User: The target is a bacterial KTSC domain-containing protein, possibly just one domain of it: MPSSVIRRFSYDEPRRRLRVTFVSGDVYEYDGVPPEVNSAFREAFSKGRFFGPNIRDRYPFRRVERGLHAE

The starting design is a 94-residue minibinder: SEEEIRRIRRAIRRLRRSVRRVRRRLERGEVDEEEAEEDLNVLVNRIAESFTLPESIWARLDRAYREIRRRSESVAEAFRELERFFERMLEELQ

The predicted pose of the binder on its target:
Amino acid sequence: MPSSVIRRFSYDEPRRRLRVTFVSGDVYEYDGVPPEVNSAFREAFSKGRFFGPNIRDRYPFRRVERGLHAE
Amino acid sequence: SEEEIRRIRRAIRRLRRSVRRVRRRLERGEVDEEEAEEDLNVLVNRIAESFTLPESIWARLDRAYREIRRRSESVAEAFRELERFFERMLEELQ
């Protein structure tokens, strides 16, 4: 489970892919995120509270590997 | 309850202080607008984890912030308006 504290995020609209970086340094990518959901996320006062039910719990995701480890 | 109101007020005061701090750094050129919004988001999330606030309070904060952002021409202006909104909330919660 990712940390609940979001540091930053970026949205690739053509791919509908939302990348979220947490304060821990963990990075997750969420697929199939509509542009209107990304807009609402940007406008939310508490992004963490929006994120759980509206993004994390609704869209498939992957943890992004940094490529720094050969394990 | 009176205890719940005190907790809400404490959270709102901390939010106001956090916004003011980030706004001042932004106005001094220490961060850009994107960095300011990122810094505020981290502080807000930390406060959300530290305080239990009613959903109605969070809903009100979300509505106010969305409206403020839509009418503001800059992040600094939005943060100044948000500080004023917190001041009004504290007056209402006395």

Where do they meet?

Reply: The binder's second and third helices cover most of the site, which spans the target's N-terminal stretch from Ser3 to Phe9, its Val23, and its segment from Arg42 to Arg49. All structures here are models, so read every effect on binding as a prediction, not a measurement.

User: Binder Arg70, in helix 3, has no lasting target contact. What does Arg70Tyr do?

Reply: Computed binding is essentially unchanged, so the starting design stays the parent. Tyrosine makes no lasting contact either, which probably explains the indifference.

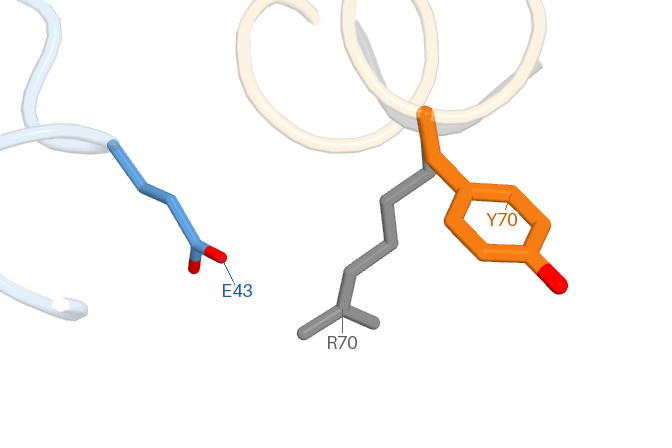
Arg70Tyr near target Glu43, with the old side chain gray, the new one orange and target residues blue. Each close-up shows one of several predicted models, with close polar atoms joined by dashes; the text goes by what most predictions agree on, which may be fewer bonds.

User: What about Glu55Asp with Leu82Ser? Glu55 forms a salt bridge with target Arg49, and Leu82 rests against target Phe45.

Reply: The pair is predicted to weaken binding and is dropped. Aspartate keeps the bridge, but the small, polar serine leaves Phe45. Lost hydrophobic packing is the likelier cause.

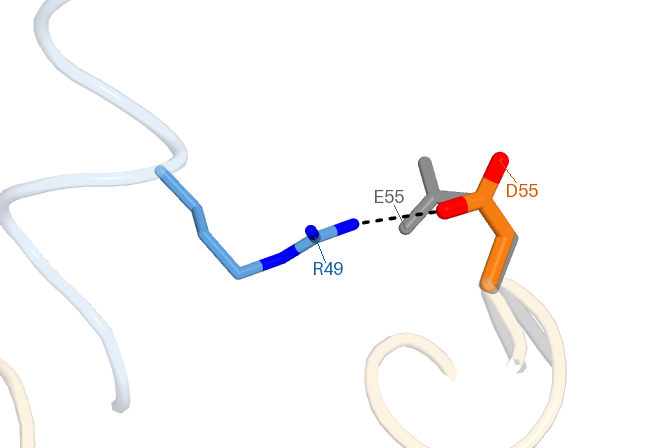
Glu55Asp beside target Arg49.

User: Val44, in helix 2, sits against target Phe45 and Ser46. How does Val44Tyr fare?

Reply: Predicted affinity is far lower, and the parent stays. No reliable bound arrangement emerges, so contacts can't be read, but a tyrosine ring is probably too bulky here.

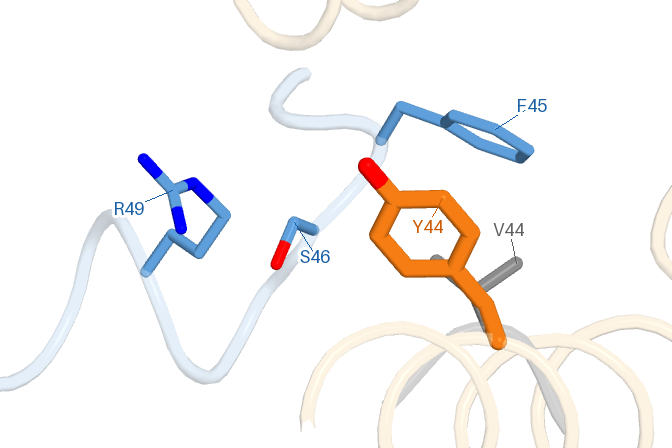
Val44Tyr with target Phe45, Ser46 and Arg49.

User: Binder Leu61 and Phe86 both touch target Phe45. What happens with Leu61Trp and Phe86His?

Reply: The mutant comes out level in the prediction and isn't kept. Tryptophan still meets Phe45, while histidine loses touch. The larger ring may compensate for that loss.

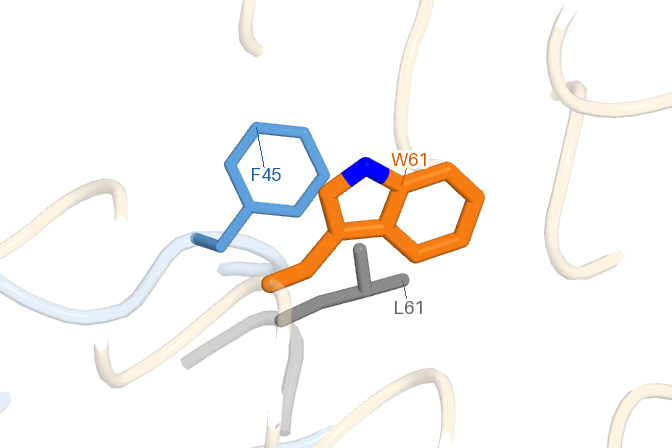
Leu61Trp beside target Phe45.

User: And Glu49Gln, Arg66Lys and Leu90Ile? Glu49 hydrogen-bonds to target Ser4, Arg66 leans on target Glu43, and Leu90 makes no stable contact.

Reply: Computed binding goes up, making this the parent. Glutamine only grazes target Ser3, Ser4 and Val5, lysine stays on Glu43, and isoleucine remains out of contact. The contacts don't explain the gain.

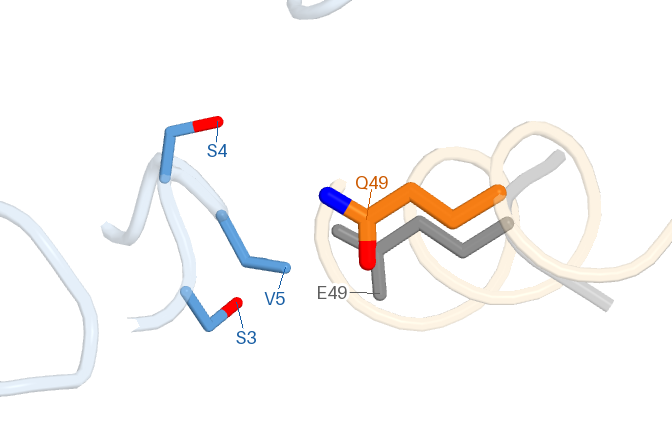
Glu49Gln with target Ser3, Ser4 and Val5.

User: How about Asn45Tyr, Tyr65Trp and Lys66Asn? Asn45 touches target Val5 and hydrogen-bonds to the target's Gly48 backbone. Tyr65 covers target Glu43, Ala44 and Phe45, and Lys66 meets Glu43.

Reply: This mutant comes out behind in the prediction and is discarded. The new tyrosine keeps Val5 without the hydrogen bond, tryptophan reaches only Phe45, and asparagine stays on Glu43. Several neighboring contacts also vanish, suggesting the larger rings disturb the fit.

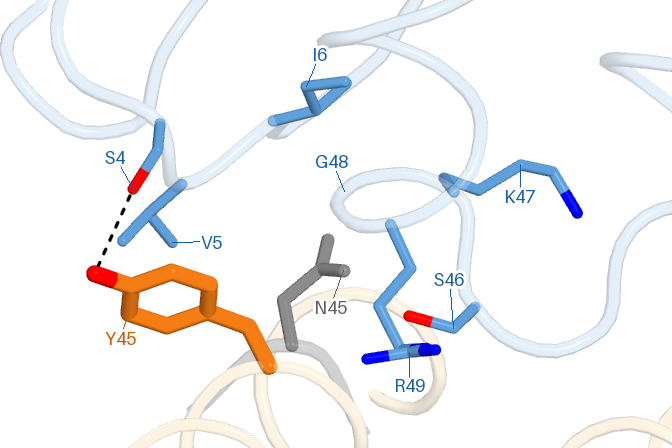
Asn45Tyr with target Ser4 to Ile6 and Ser46 to Arg49.

User: Binder Leu61 touches the side chain of target Phe45, and Asp62 hydrogen-bonds to its backbone. What follows from Leu61Glu with Asp62Met?

Reply: They are predicted to diminish binding sharply, so the parent stands. The complex can't be modeled with confidence. Glutamate would put charge in a hydrophobic pocket and methionine can't replace the hydrogen bond, so either could be responsible.

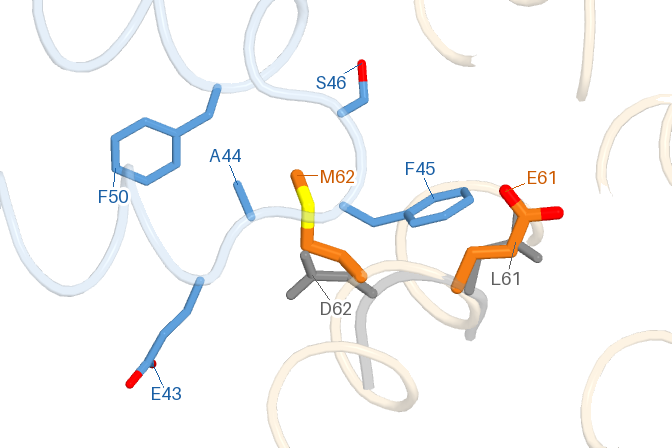
Leu61Glu and Asp62Met with target Glu43 to Ser46 and Phe50.

User: What of Ile5Val, Ile47Val and Ala48Asp? Neither isoleucine holds a target contact, and Ala48 lies against target Arg49.

Reply: Together they are predicted to strengthen binding, and all are carried forward. The valines stay off the target, while aspartate adds a salt bridge to Arg49. Binder Glu38 and Asn41 also gain hydrogen bonds to the target's backbone. The charge pairing plausibly helps, though it isn't tested alone.

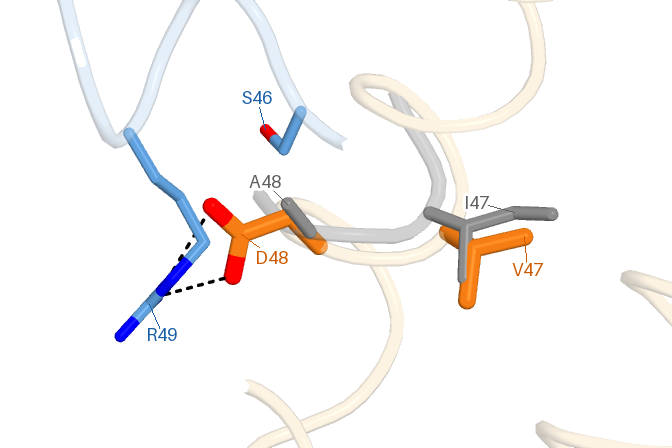
Ala48Asp and Ile47Val with target Ser46 and Arg49.

User: Take Leu15Phe, Glu38Asp and Trp58Val. Leu15 touches target Phe45. Glu38 packs and forms a salt bridge with target Arg8, and its backbone hydrogen-bonds to target Arg7. Trp58 spans target Phe45, Ser46 and Arg49.

Reply: Computed binding goes down steeply, and the mutant is set aside. Phenylalanine still meets Phe45, aspartate keeps only the salt bridge, and valine reaches only Arg49. Removing the broad tryptophan ring probably leaves a gap, though the other mutations may contribute.

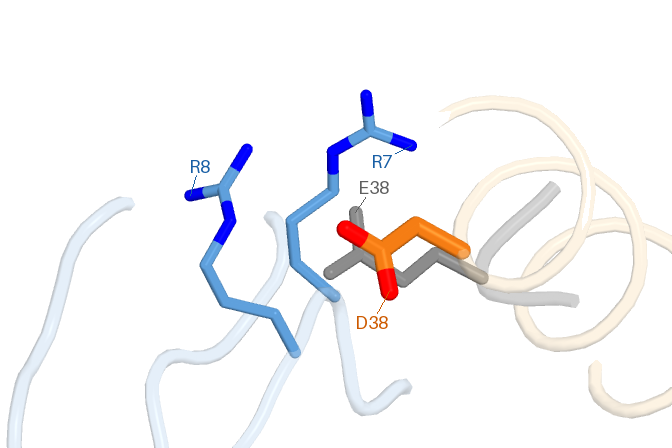
Glu38Asp with target Arg7 and Arg8.

User: Binder Asn41 hydrogen-bonds to the backbone of target Ile6 and Lys47, and rests on Lys47. What does Asn41Ile do?

Reply: Predicted affinity is higher, and this becomes the parent. Isoleucine gives up both hydrogen bonds and packs against Ile6 and Lys47, while binder Glu38 loses its salt bridge. This single mutation suggests that a fitting nonpolar side chain is worth more here than those polar contacts.

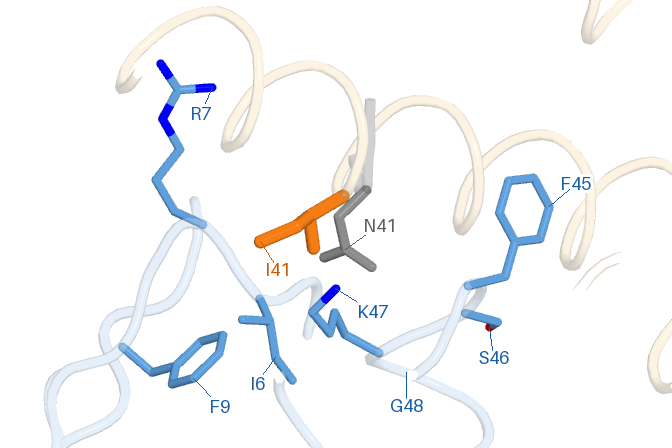
Asn41Ile with target Ile6, Arg7, Phe9 and Phe45 to Gly48.

User: And Asn45Asp with Lys66Arg? Asn45 now touches just target Val5, and Lys66 lies on target Glu43.

Reply: The prediction barely moves, so the parent is retained. Both contacts persist, and aspartate adds hydrogen bonds to target Ser46 and the Gly48 backbone. The cost of stripping water from a charged group may cancel their benefit.

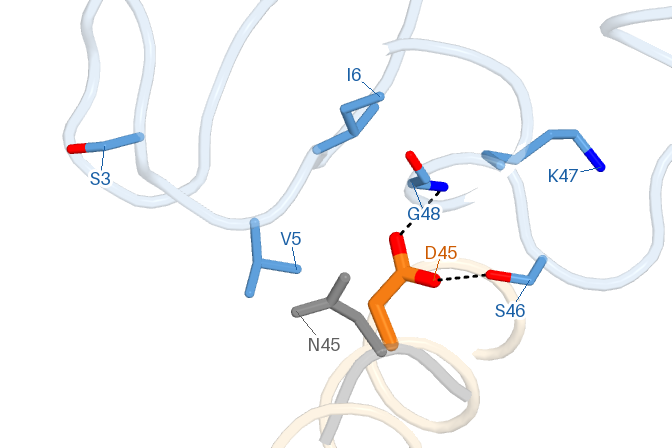
Asn45Asp with target Ser3, Val5, Ile6 and Ser46 to Gly48.

User: What about Arg20Lys with Asn45Gly? Arg20 has no persistent target contact, and Asn45 still meets target Val5.

Reply: The pair is predicted to boost binding and forms the new parent. Lysine stays clear of the target, and glycine hardly brushes Val5. Binder Gln49 now packs against Val5, Val42 shifts to target Val23, and Glu38 regains its bridge to target Arg8. Removing a side chain may let the neighbors settle better.

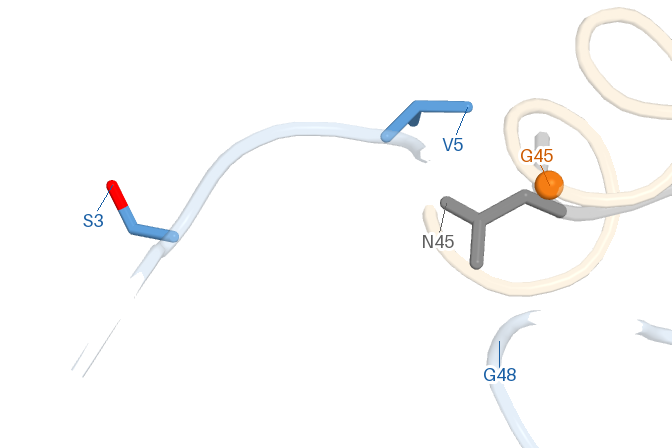
Asn45Gly with target Ser3, Val5 and Gly48.

User: How do Glu55Asp and Asp62Asn fare? Glu55 pairs with target Arg49, and Asp62 hydrogen-bonds to the target's Phe45 backbone.

Reply: Predicted affinity is about the same, and neither is adopted. Both interactions survive, so position 62 seems to need no charge. Tolerance of Asp55 also points toward Leu82Ser as the earlier problem.

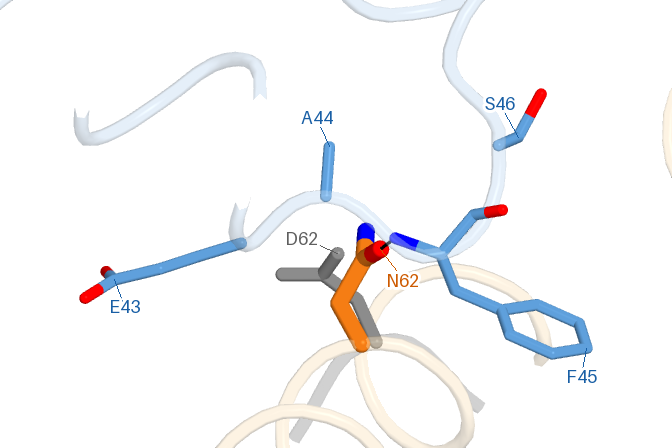
Asp62Asn with target Glu43 to Ser46.

User: Consider Ile41Leu, Gln49Trp and Glu55Ala. Ile41 nestles against target Ile6, Phe9 and Lys47, Gln49 touches target Val5, and Glu55 bridges to target Arg49.

Reply: This mutant falls far behind in the prediction and is dropped. Leucine keeps those contacts and adds target Arg7, tryptophan moves to target Ser3, and alanine scarcely reaches Arg49. The lost salt bridge may matter, but the three effects can't be separated.

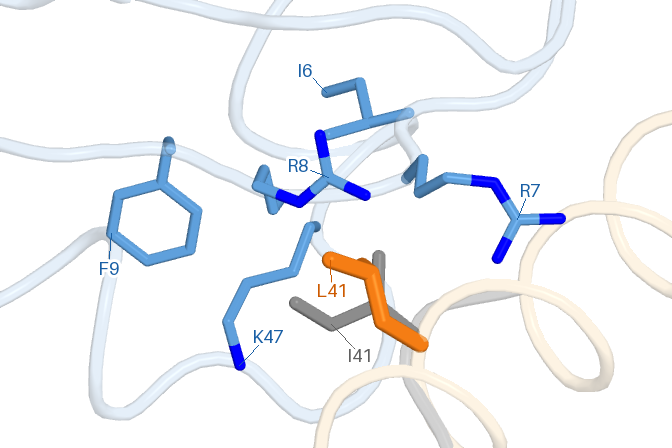
Ile41Leu with target Ile6 to Phe9 and Lys47.

User: And Ile41Leu with Phe86Gln? Ile41 has those same contacts, and Phe86 touches target Phe45.

Reply: Computed binding drops a long way, leaving the parent in place. Leucine again adds target Arg7, glutamine leaves Phe45, and binder Tyr65 loses target Glu43 and Ala44. Leucine's shape is suspect because both mutants carrying it suffer, and Phe86His lost the Phe45 contact without a net penalty. Still, neither mutant isolates it.

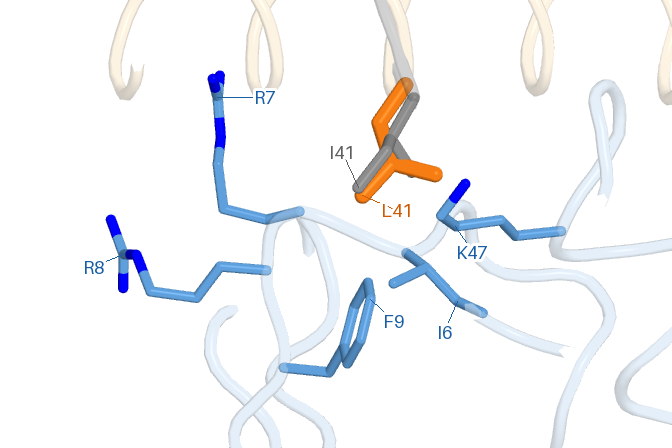
Ile41Leu among target Ile6, Arg7, Arg8, Phe9 and Lys47.

User: Binder Val44 lies against target Phe45 and Ser46. What does Val44Ile do?

Reply: Computed binding holds steady, and valine stays. Isoleucine keeps both contacts, so there is apparently room for one more carbon, though not for tyrosine's ring.

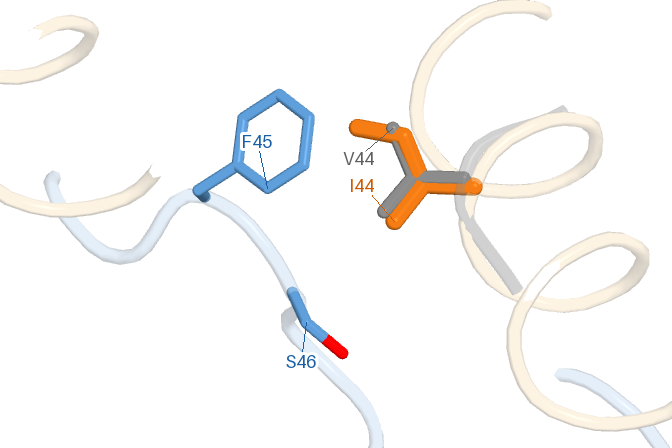
Val44Ile with target Phe45 and Ser46.

User: What about Glu38Arg, Tyr65Ile and Arg69Val? Glu38 packs and pairs with target Arg8, Tyr65 covers target Glu43, Ala44 and Phe45, and Arg69 touches Glu43.

Reply: They are predicted to weaken binding greatly and aren't kept. Arginine touches Arg8 without a salt bridge, isoleucine meets only Phe45, and valine loses contact. Charge repulsion and reduced coverage probably both contribute.

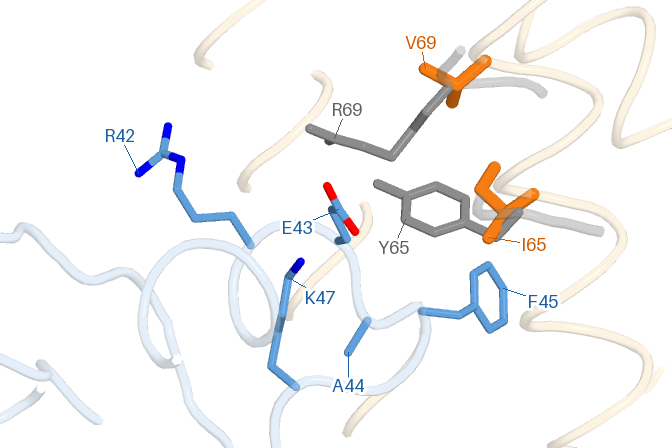
Tyr65Ile and Arg69Val with target Arg42 to Phe45 and Lys47.

User: Which design is best overall, and what does this target want?

Reply: The parent formed by Arg20Lys and Asn45Gly leads, with far higher predicted affinity than the start and a confidently modeled interface. It also carries Ile5Val, Asn41Ile, Ile47Val, Ala48Asp, Glu49Gln, Arg66Lys and Leu90Ile.

Its sequence is: SEEEVRRIRRAIRRLRRSVKRVRRRLERGEVDEEEAEEDLIVLVGRVDQSFTLPESIWARLDRAYKEIRRRSESVAEAFRELERFFERMIEELQ

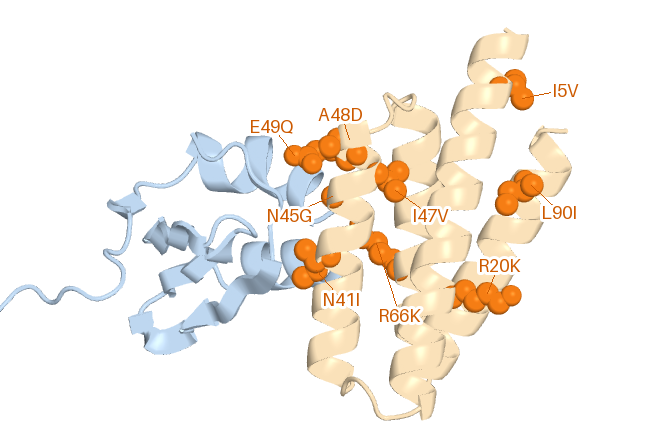
The final complex, with the target pale blue, the binder pale orange and side chains that differ from the start as orange spheres.

The predictions favor a hydrophobic pocket around target Phe45, built from binder Leu15, Val44, Trp58, Leu61, Tyr65 and Phe86, with aspartate or asparagine at 62 bonding to the target's backbone. They favor isoleucine at binder position 41, against target Ile6, Phe9 and Lys47, and little bulk at 45. Acidic binder residues suit the target's arginines: Glu38 for Arg8, Asp39 for Arg7, and Asp48 and Glu55 for Arg49.

The clearest thing to avoid is a large ring at binder position 44. Judging from combined mutations, the predictions also disfavor charge at 61, leucine at 41, serine at 82, smaller side chains at 58 or 65, and losing the acids at 38 or 55.